Side-chain choices in a minibinder for a SnoaL-like domain-containing protein

A histidine in a loop was the lone aromatic residue at the binding site of the target, a SnoaL-like domain-containing protein. The site also took in one face of a helix and the edge of a strand, and the starting design was a minibinder of 79 residues.

Target sequence: MASALPKPIAAYVEANAQLDVDGMLKPFAADAVLSDNGKRHEGHAELRTLFEDEVIAVKAIFTPDAVRHEDGQVVVEGPAHGDFKGSPIRFTYRFTLENDAIKALEITL

Starting binder sequence: GEVEFIFFYRYDDAEDGYSIYAAAYRDGDTLNIIPNPFEDEEEATEEEIREEAEEIAEEIAEELGSDDPPIINFYPLLN

Co-folded model of the target and the binder:
Amino acid sequence: MASALPKPIAAYVEANAQLDVDGMLKPFAADAVLSDNGKRHEGHAELRTLFEDEVIAVKAIFTPDAVRHEDGQVVVEGPAHGDFKGSPIRFTYRFTLENDAIKALEITL
Amino acid sequence: GEVEFIFFYRYDDAEDGYSIYAAAYRDGDTLNIIPNPFEDEEEATEEEIREEAEEIAEEIAEELGSDDPPIINFYPLLN
Repeated sequence: MASALPKPIAAYVEANAQLDVDGMLKPFAADAVLSDNGKRHEGHAELRTLFEDEVIAVKAIFTPDAVRHEDGQVVVEGPAHGDFKGSPIRFTYRFTLENDAIKALEITL
Repeated sequence: GEVEFIFFYRYDDAEDGYSIYAAAYRDGDTLNIIPNPFEDEEEATEEEIREEAEEIAEEIAEELGSDDPPIINFYPLLN
């Protein structure tokens, strides 16, 4: 049963549940790239700004309810709840892992 | 060893009560998603959903061979 989140993704999810920005950043590689509906963020400094502005500020919590492995990526789906218009919204997170770290994350609806 | 559980919950206007939206447990380094851990219940109190969560956690911990009471963490969701 493919219901387990690999270690770096589990760490991200648990830190997000606690609104812990440092914990959310830790599993990302130093040169990781995050794409949020086509908007690109590179490296920890830009990711920290993104998390502070889009997660902490609105207390957004992503609660995964499905996981699958596809094309060498870990695809995780679930709603995000928070103080934002249209909450909750269901997102698809596509994680590319390298050396037990998140090398890339693509977030889409 | 002890199995650690995470339950996400909030008040659900459609159910006129509290609902558990997601659940997972940690056994080792991974976080395991609990699929469909809830029964459909309308007008559930917070105490009722916590009791259901405890029952689910105890059942899974037992199946994993744990002799320890599970550690259960509840996280409220907005909206």

In the starting model, the binder's third strand paired with the target's backbone at Ser3 and Leu5, while its C-terminal loop lay against that histidine, His81. All structures and outcomes were computational predictions, with no experiment to confirm them. Each candidate was made from the incumbent, the best design up to that point, and judged against it.

1. A22L enlarged an alanine in the binder's second strand that only grazed the target's Thr63 and Pro64. Predicted affinity was essentially unchanged, and the starting design remained the incumbent. Leu22 settled against both residues, but the binder's Ile33 lost touch with the target's Ala66 and Val67, so the gain and loss may have cancelled.

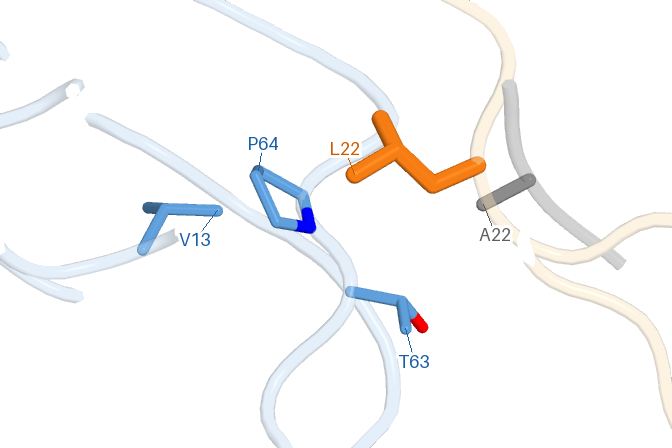
A22L is shown near Val13, Thr63 and Pro64, with the old side chain gray, the new one orange and these target residues blue. In every panel, a dashed line is a polar contact in that particular model; the text counts only contacts that most of the models share.

2. Y75V put a valine in the fourth strand, where the binder's Tyr75 rested on Ala17 and Gln18 of the target helix. This candidate was inferior by the score and was dropped. No reliable arrangement of the complex emerged, but a short, branched side chain plausibly could not reach the surface that the ring had covered.

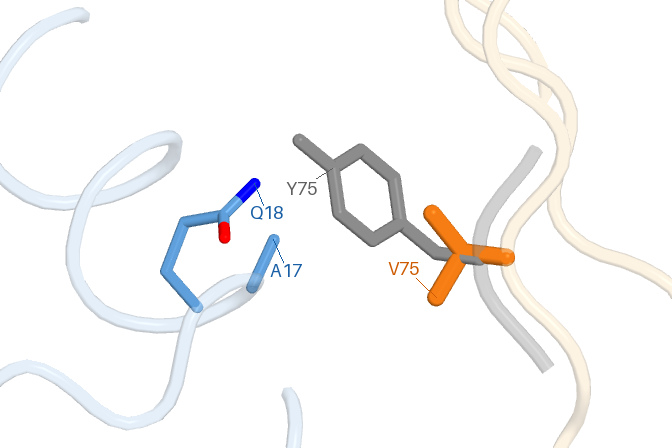
Y75V is shown beside the target's Ala17 and Gln18.

3. L31V shortened a third-strand leucine that shared a backbone hydrogen bond with the target's Leu5 and lay against Leu5, Ala10 and Glu14. Predicted affinity was lower, so Leu31 stayed. The binder's placement became uncertain. Since valine generally suits strands, lost side-chain reach seemed a likelier cause than a disturbed backbone.

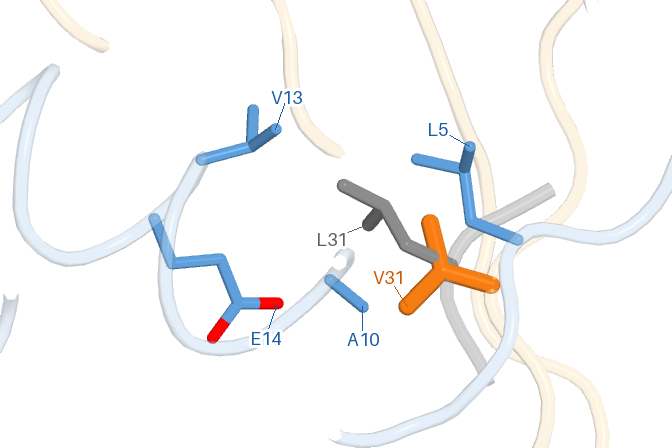
L31V appears with the target's Leu5, Ala10, Val13 and Glu14.

4. F8W widened the ring of the binder's Phe8, in the first strand, which touched the target's Ala17, Ile61 and Thr63. Predicted affinity was far higher, and this candidate became the incumbent. Trp8 kept Ala17 and Thr63 and exchanged Ile61 for Val13 on the target helix, while the binder's Ile33 let go of Val67. The larger indole probably filled the space between helix and loop more completely.

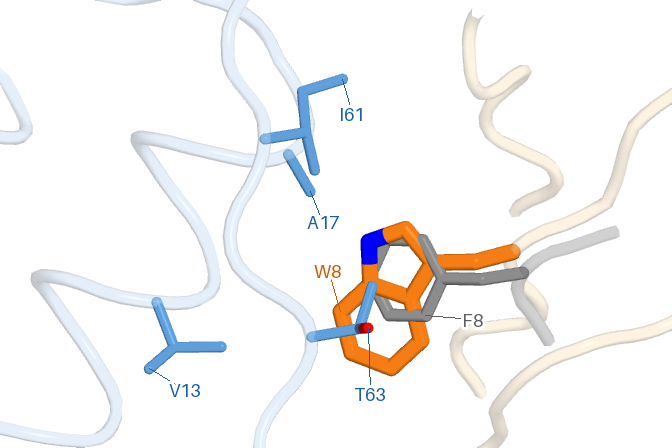
F8W is drawn among the target's Val13, Ala17, Ile61 and Thr63.

5. Y75F removed the hydroxyl from the binder's Tyr75, the residue lying on the target's Ala17 and Gln18. The candidate was about level with the incumbent, which kept its tyrosine. Phe75 touched the same residues. Taken with the valine result, this suggested that the ring did the useful work and the hydroxyl added little.

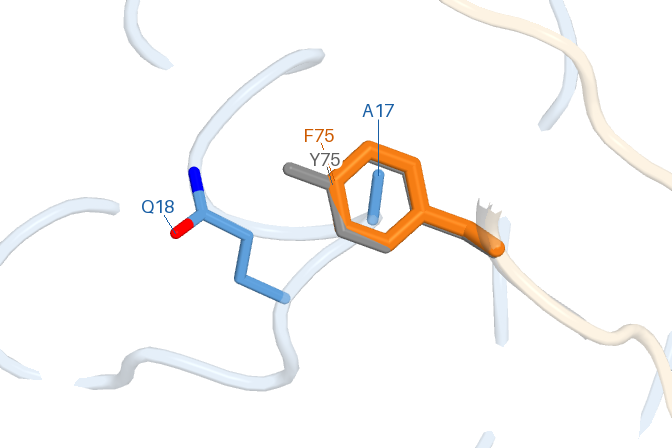
Y75F is shown next to the target's Ala17 and Gln18.

6. W8F and F74A came together. The binder's Trp8 touched the target's Val13, Ala17 and Thr63, whereas Phe74, in the fourth strand, had no lasting contact with the target. The pair was far inferior by the score and was discarded. Phe8 went back to Ile61 in place of Val13, Ala74 stayed out of contact, and the binder's Glu4 came near the like-charged Glu14 of the target. Loss of the indole was a likely contributor, although the effect of F74A could not be separated.

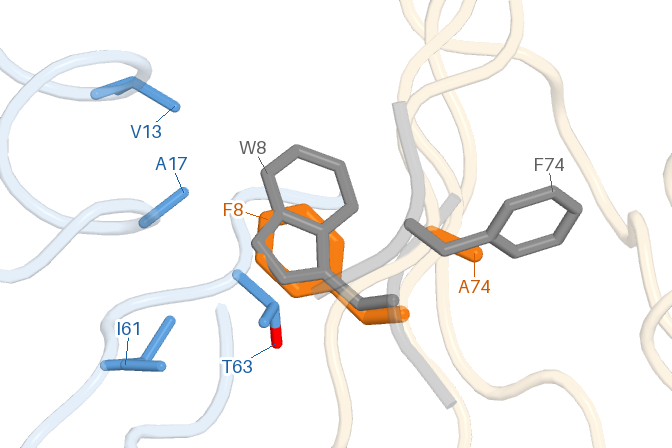
The W8F and F74A candidate is shown with the target's Val13, Ala17, Ile61 and Thr63.

7. W8N placed a small amide where the binder's indole met the target's Val13, Ala17 and Thr63. Predicted affinity was far lower, and Trp8 was retained. The complex could not be modelled with confidence. Asparagine was probably too short and too polar for a patch made largely of methyl groups.

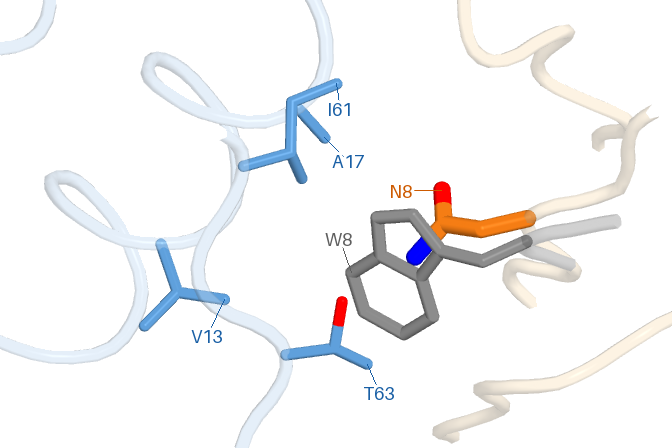
W8N appears among the target's Val13, Ala17, Ile61 and Thr63.

8. L31V was tried on the incumbent carrying Trp8, in which the binder's Leu31 touched the target's Val13 as well as Leu5, Ala10 and Glu14. By the score it was far inferior, and it was set aside. No dependable pose was found. Tryptophan evidently did not compensate for the shorter side chain, perhaps because Leu31 and Trp8 together enclosed the target's Val13.

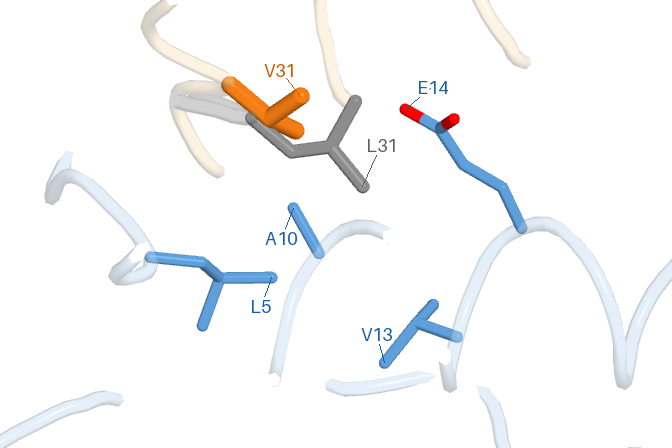
L31V is drawn against the target's Leu5, Ala10, Val13 and Glu14.

9. L77Y and L78F made neighboring residues of the binder's C-terminal loop aromatic. Leu77 had touched the target's Ile61, Thr63 and His81, and Leu78 its Lys59, Gly82 and Asp83. Predicted affinity was lower, and both leucines stayed. Tyr77 made no persistent contact, while Phe78 lay on a different patch, the target's Gln18 and Leu19. One or both rings may have been too bulky for the loop's original seat.

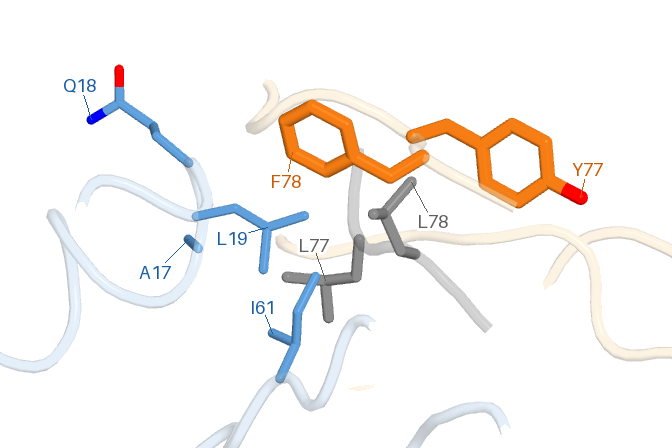
L77Y and L78F are shown near the target's Ala17, Gln18, Leu19 and Ile61, with the old binder laid onto the new pose.

10. I33E introduced a charge into the third strand, where the binder's Ile33 shared a backbone hydrogen bond with the target's Ser3 and touched Pro64 and Asp65. The candidate proved far inferior by the score and was rejected. Its pose was unreliable, though a carboxylate here would plausibly have lost nonpolar packing and been repelled by Asp65.

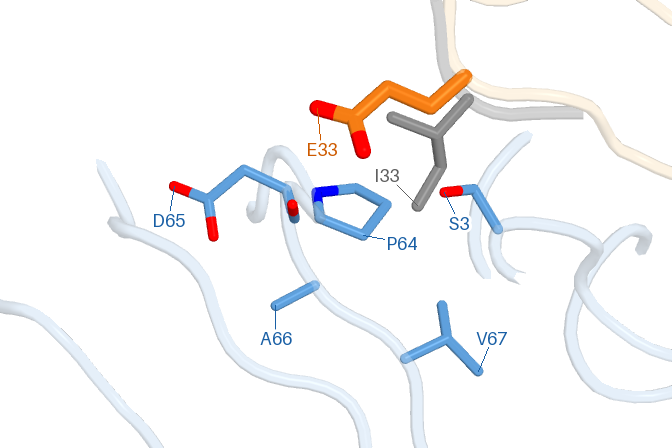
I33E is laid onto the earlier design's pose, beside the target's Ser3, Pro64, Asp65, Ala66 and Val67.

11. L31I and L77Q altered separate parts of the interface: the binder's Leu31 lay on the target's Leu5, Ala10, Val13 and Glu14, and its Leu77 on Ile61, Thr63 and His81. Predicted affinity was much lower, and neither substitution was kept. The model gave no trustworthy placement. Branching nearer the backbone at position 31, polarity at position 77, or both could have been responsible.

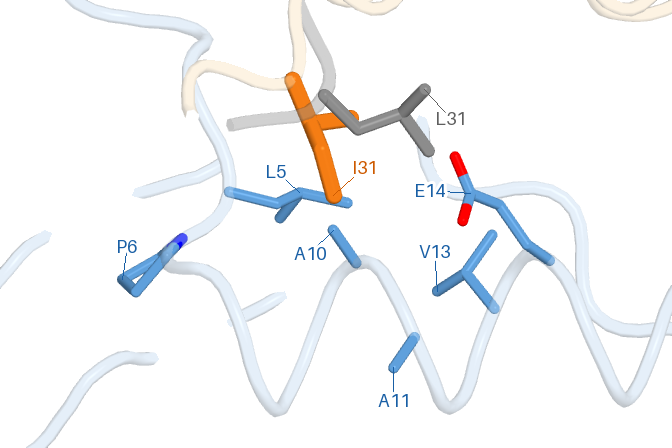
L31I is laid onto the earlier design's pose, near the target's Leu5, Ala10, Val13 and Glu14.

12. D40K reversed the charge of a binder loop residue that had no regular contact with the target. Predicted affinity hardly moved, and the incumbent stood. Lys40 also stayed clear of the target, which probably explained the tolerance. Contacts appeared elsewhere, including a hydrogen bond from the binder's Arg10 to the target's His81, without evident benefit.

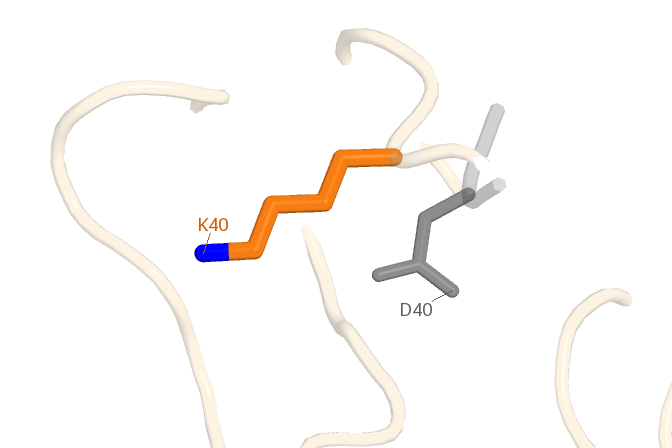
D40K is shown with no target residue close enough to be drawn.

13. G17S and I33L were combined. The binder's Gly17, in the second strand, made no stable target contact, while Ile33 paired with the backbone of the target's Ser3 and touched Pro64 and Asp65. This candidate was superior by the score, and both substitutions passed into the new incumbent. Leu33 kept those interactions and added packing against the target's Ser3, Leu5, Ala66 and Val67, whereas Ser17 remained out of contact. A closer fit of leucine between the target's strands was a plausible reason, but neither change was tested alone.

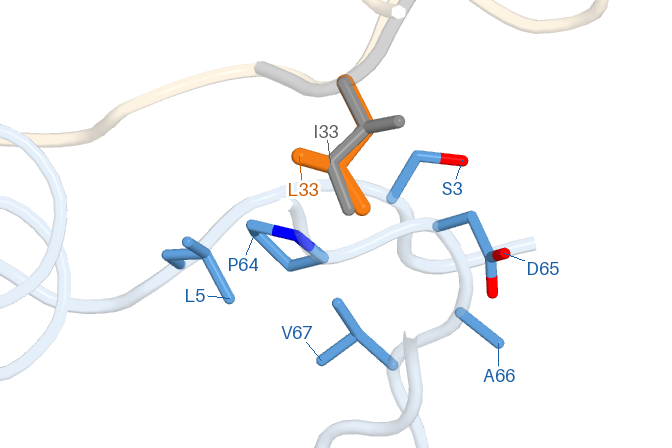
I33L is drawn with the target's Ser3, Leu5, Pro64, Asp65, Ala66 and Val67.

14. W8F, now on its own, reduced the binder's ring against the target's Val13, Ala17 and Thr63. Predicted affinity was far lower, so the tryptophan stayed. Phe8 again touched Ile61 instead of Val13, and the binder's Ile6 came away from the target's Glu14. With position 74 unaltered, this candidate isolated the value of the indole, which probably lay in its coverage of the helix.

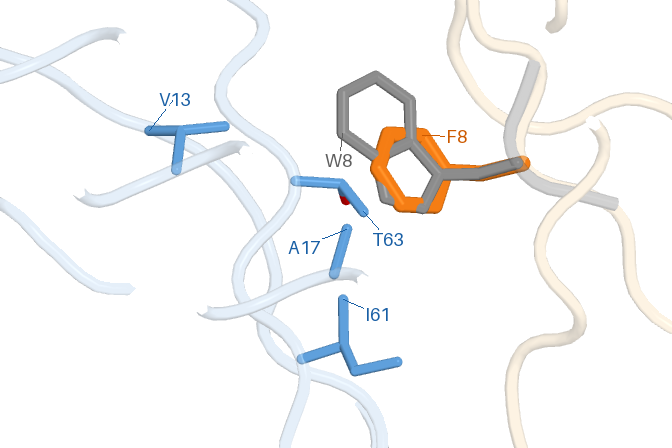
W8F is shown amid the target's Val13, Ala17, Ile61 and Thr63.

15. D29E added a methylene to a binder loop aspartate that lay against the target's Lys7. The result was far inferior by the score, and Asp29 was kept. No convincing pose was obtained, so contacts could not explain such a large effect from a substitution that preserved charge. Aspartate may have supported the turn leading into the third strand.

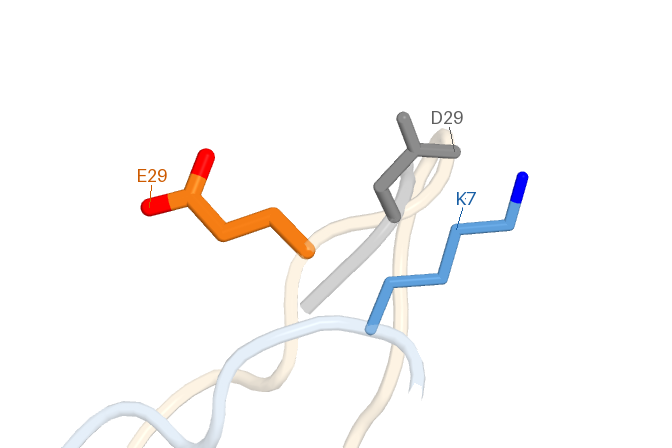
D29E is laid onto the earlier design's pose, next to the target's Lys7.

16. L33Y set an aromatic ring where the binder's Leu33 nestled among the target's Ser3, Leu5 and the stretch from Pro64 to Val67. Much lower predicted affinity left the incumbent in place. The binder could not be positioned reliably. Tyrosine may have been too long and rigid for this recess, straining the adjacent backbone pairing.

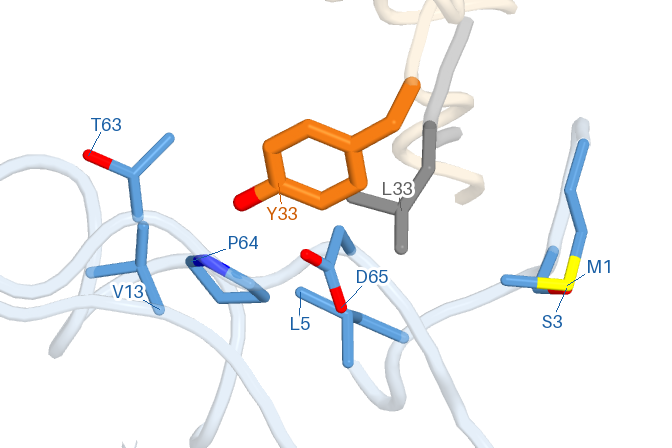
L33Y appears with target residues including Ser3, Leu5, Pro64 and Asp65.

17. W8H and L77Y changed binder residues that shared the target's Thr63, with Trp8 also touching Val13 and Ala17, and Leu77 also touching Ile61 and His81. The candidate was far inferior by the score and was abandoned. Its geometry was uncertain, and blame could not be divided. A smaller, more polar ring at position 8 would, however, have fitted the earlier losses with phenylalanine and asparagine.

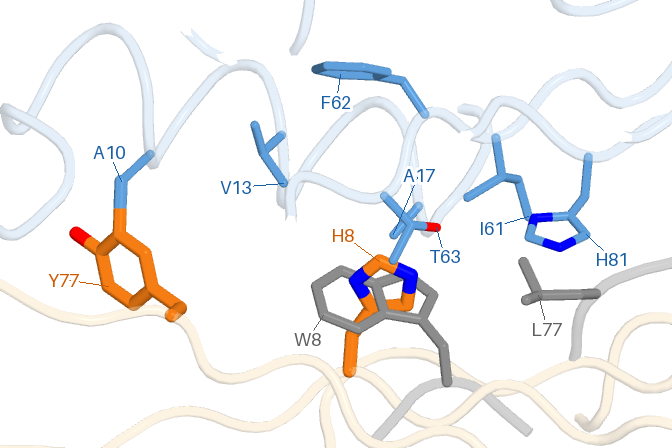
W8H and L77Y are drawn with target residues including Val13, Ala17, Ile61, Thr63 and His81.

18. Y21R replaced a tyrosine in the binder's second strand that lay against the target's Pro79 and His81 and hydrogen-bonded to the histidine. Predicted affinity was higher, and the candidate became the incumbent. Arg21 itself held no consistent target contact. The binder's Leu78 left the target's Asp83 but gained a backbone-to-backbone hydrogen bond with Gly82, and its Asn79 gained a backbone hydrogen bond to His81. The benefit may have been indirect, with removal of the ring letting the C-terminal loop settle.

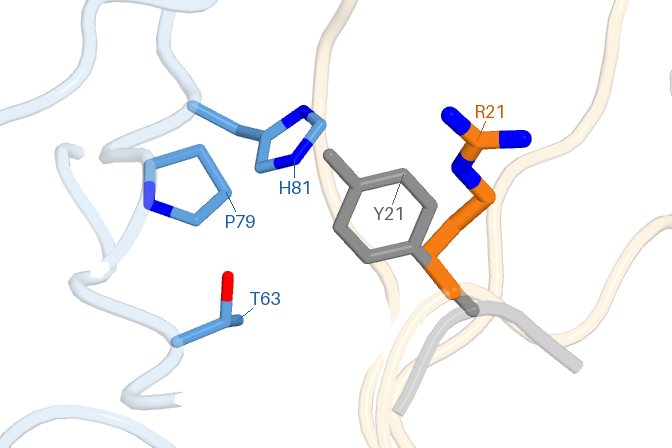
Y21R is shown near the target's Thr63, Pro79 and His81.

The best design overall carried F8W, G17S, Y21R and I33L. Its predicted affinity was far higher than that of the starting design, and its interface was modelled with confidence.

Final binder sequence: GEVEFIFWYRYDDAEDSYSIRAAAYRDGDTLNLIPNPFEDEEEATEEEIREEAEEIAEEIAEELGSDDPPIINFYPLLN

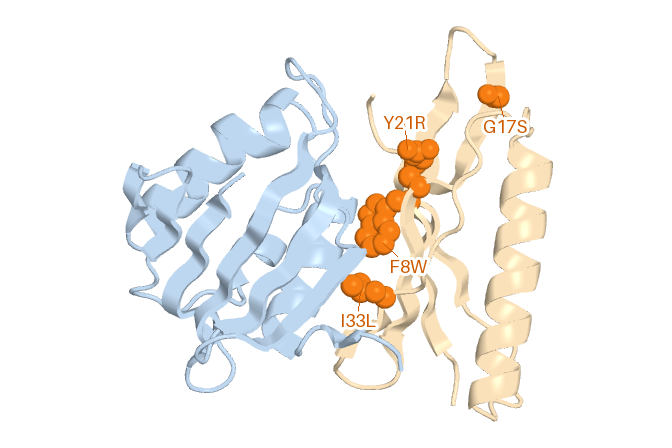
The whole final complex is shown with the target pale blue, the binder pale orange and the side chains that differ from the start as orange spheres.

Against this target, the predictions most clearly favored tryptophan at binder position 8, spanning the target's Val13, Ala17 and Thr63. They favored leucine at position 31, joining backbone pairing at the target's Leu5 to packing on the helix. Leucine at position 33 filled the neighboring recess, although its gain came together with G17S. Position 75 was served by a ring, either tyrosine or phenylalanine, over the target's Ala17 and Gln18, and position 29 by aspartate beside its Lys7. The salt bridge from the binder's Arg26 to the target's Glu14 was present in the starting and final designs but was never tested.

Around the target's His81, the preferred design had leucines at binder positions 77 and 78, backbone hydrogen bonds to the target loop, and arginine rather than tyrosine at position 21. The predictions disfavored smaller side chains at position 8, valine at 31 or 75, glutamate or tyrosine at 33, and glutamate at 29. Tyrosine or glutamine at 77 and phenylalanine at 78 also appeared in candidates with lower predicted affinity, but only in paired substitutions, so the case for avoiding them was less certain.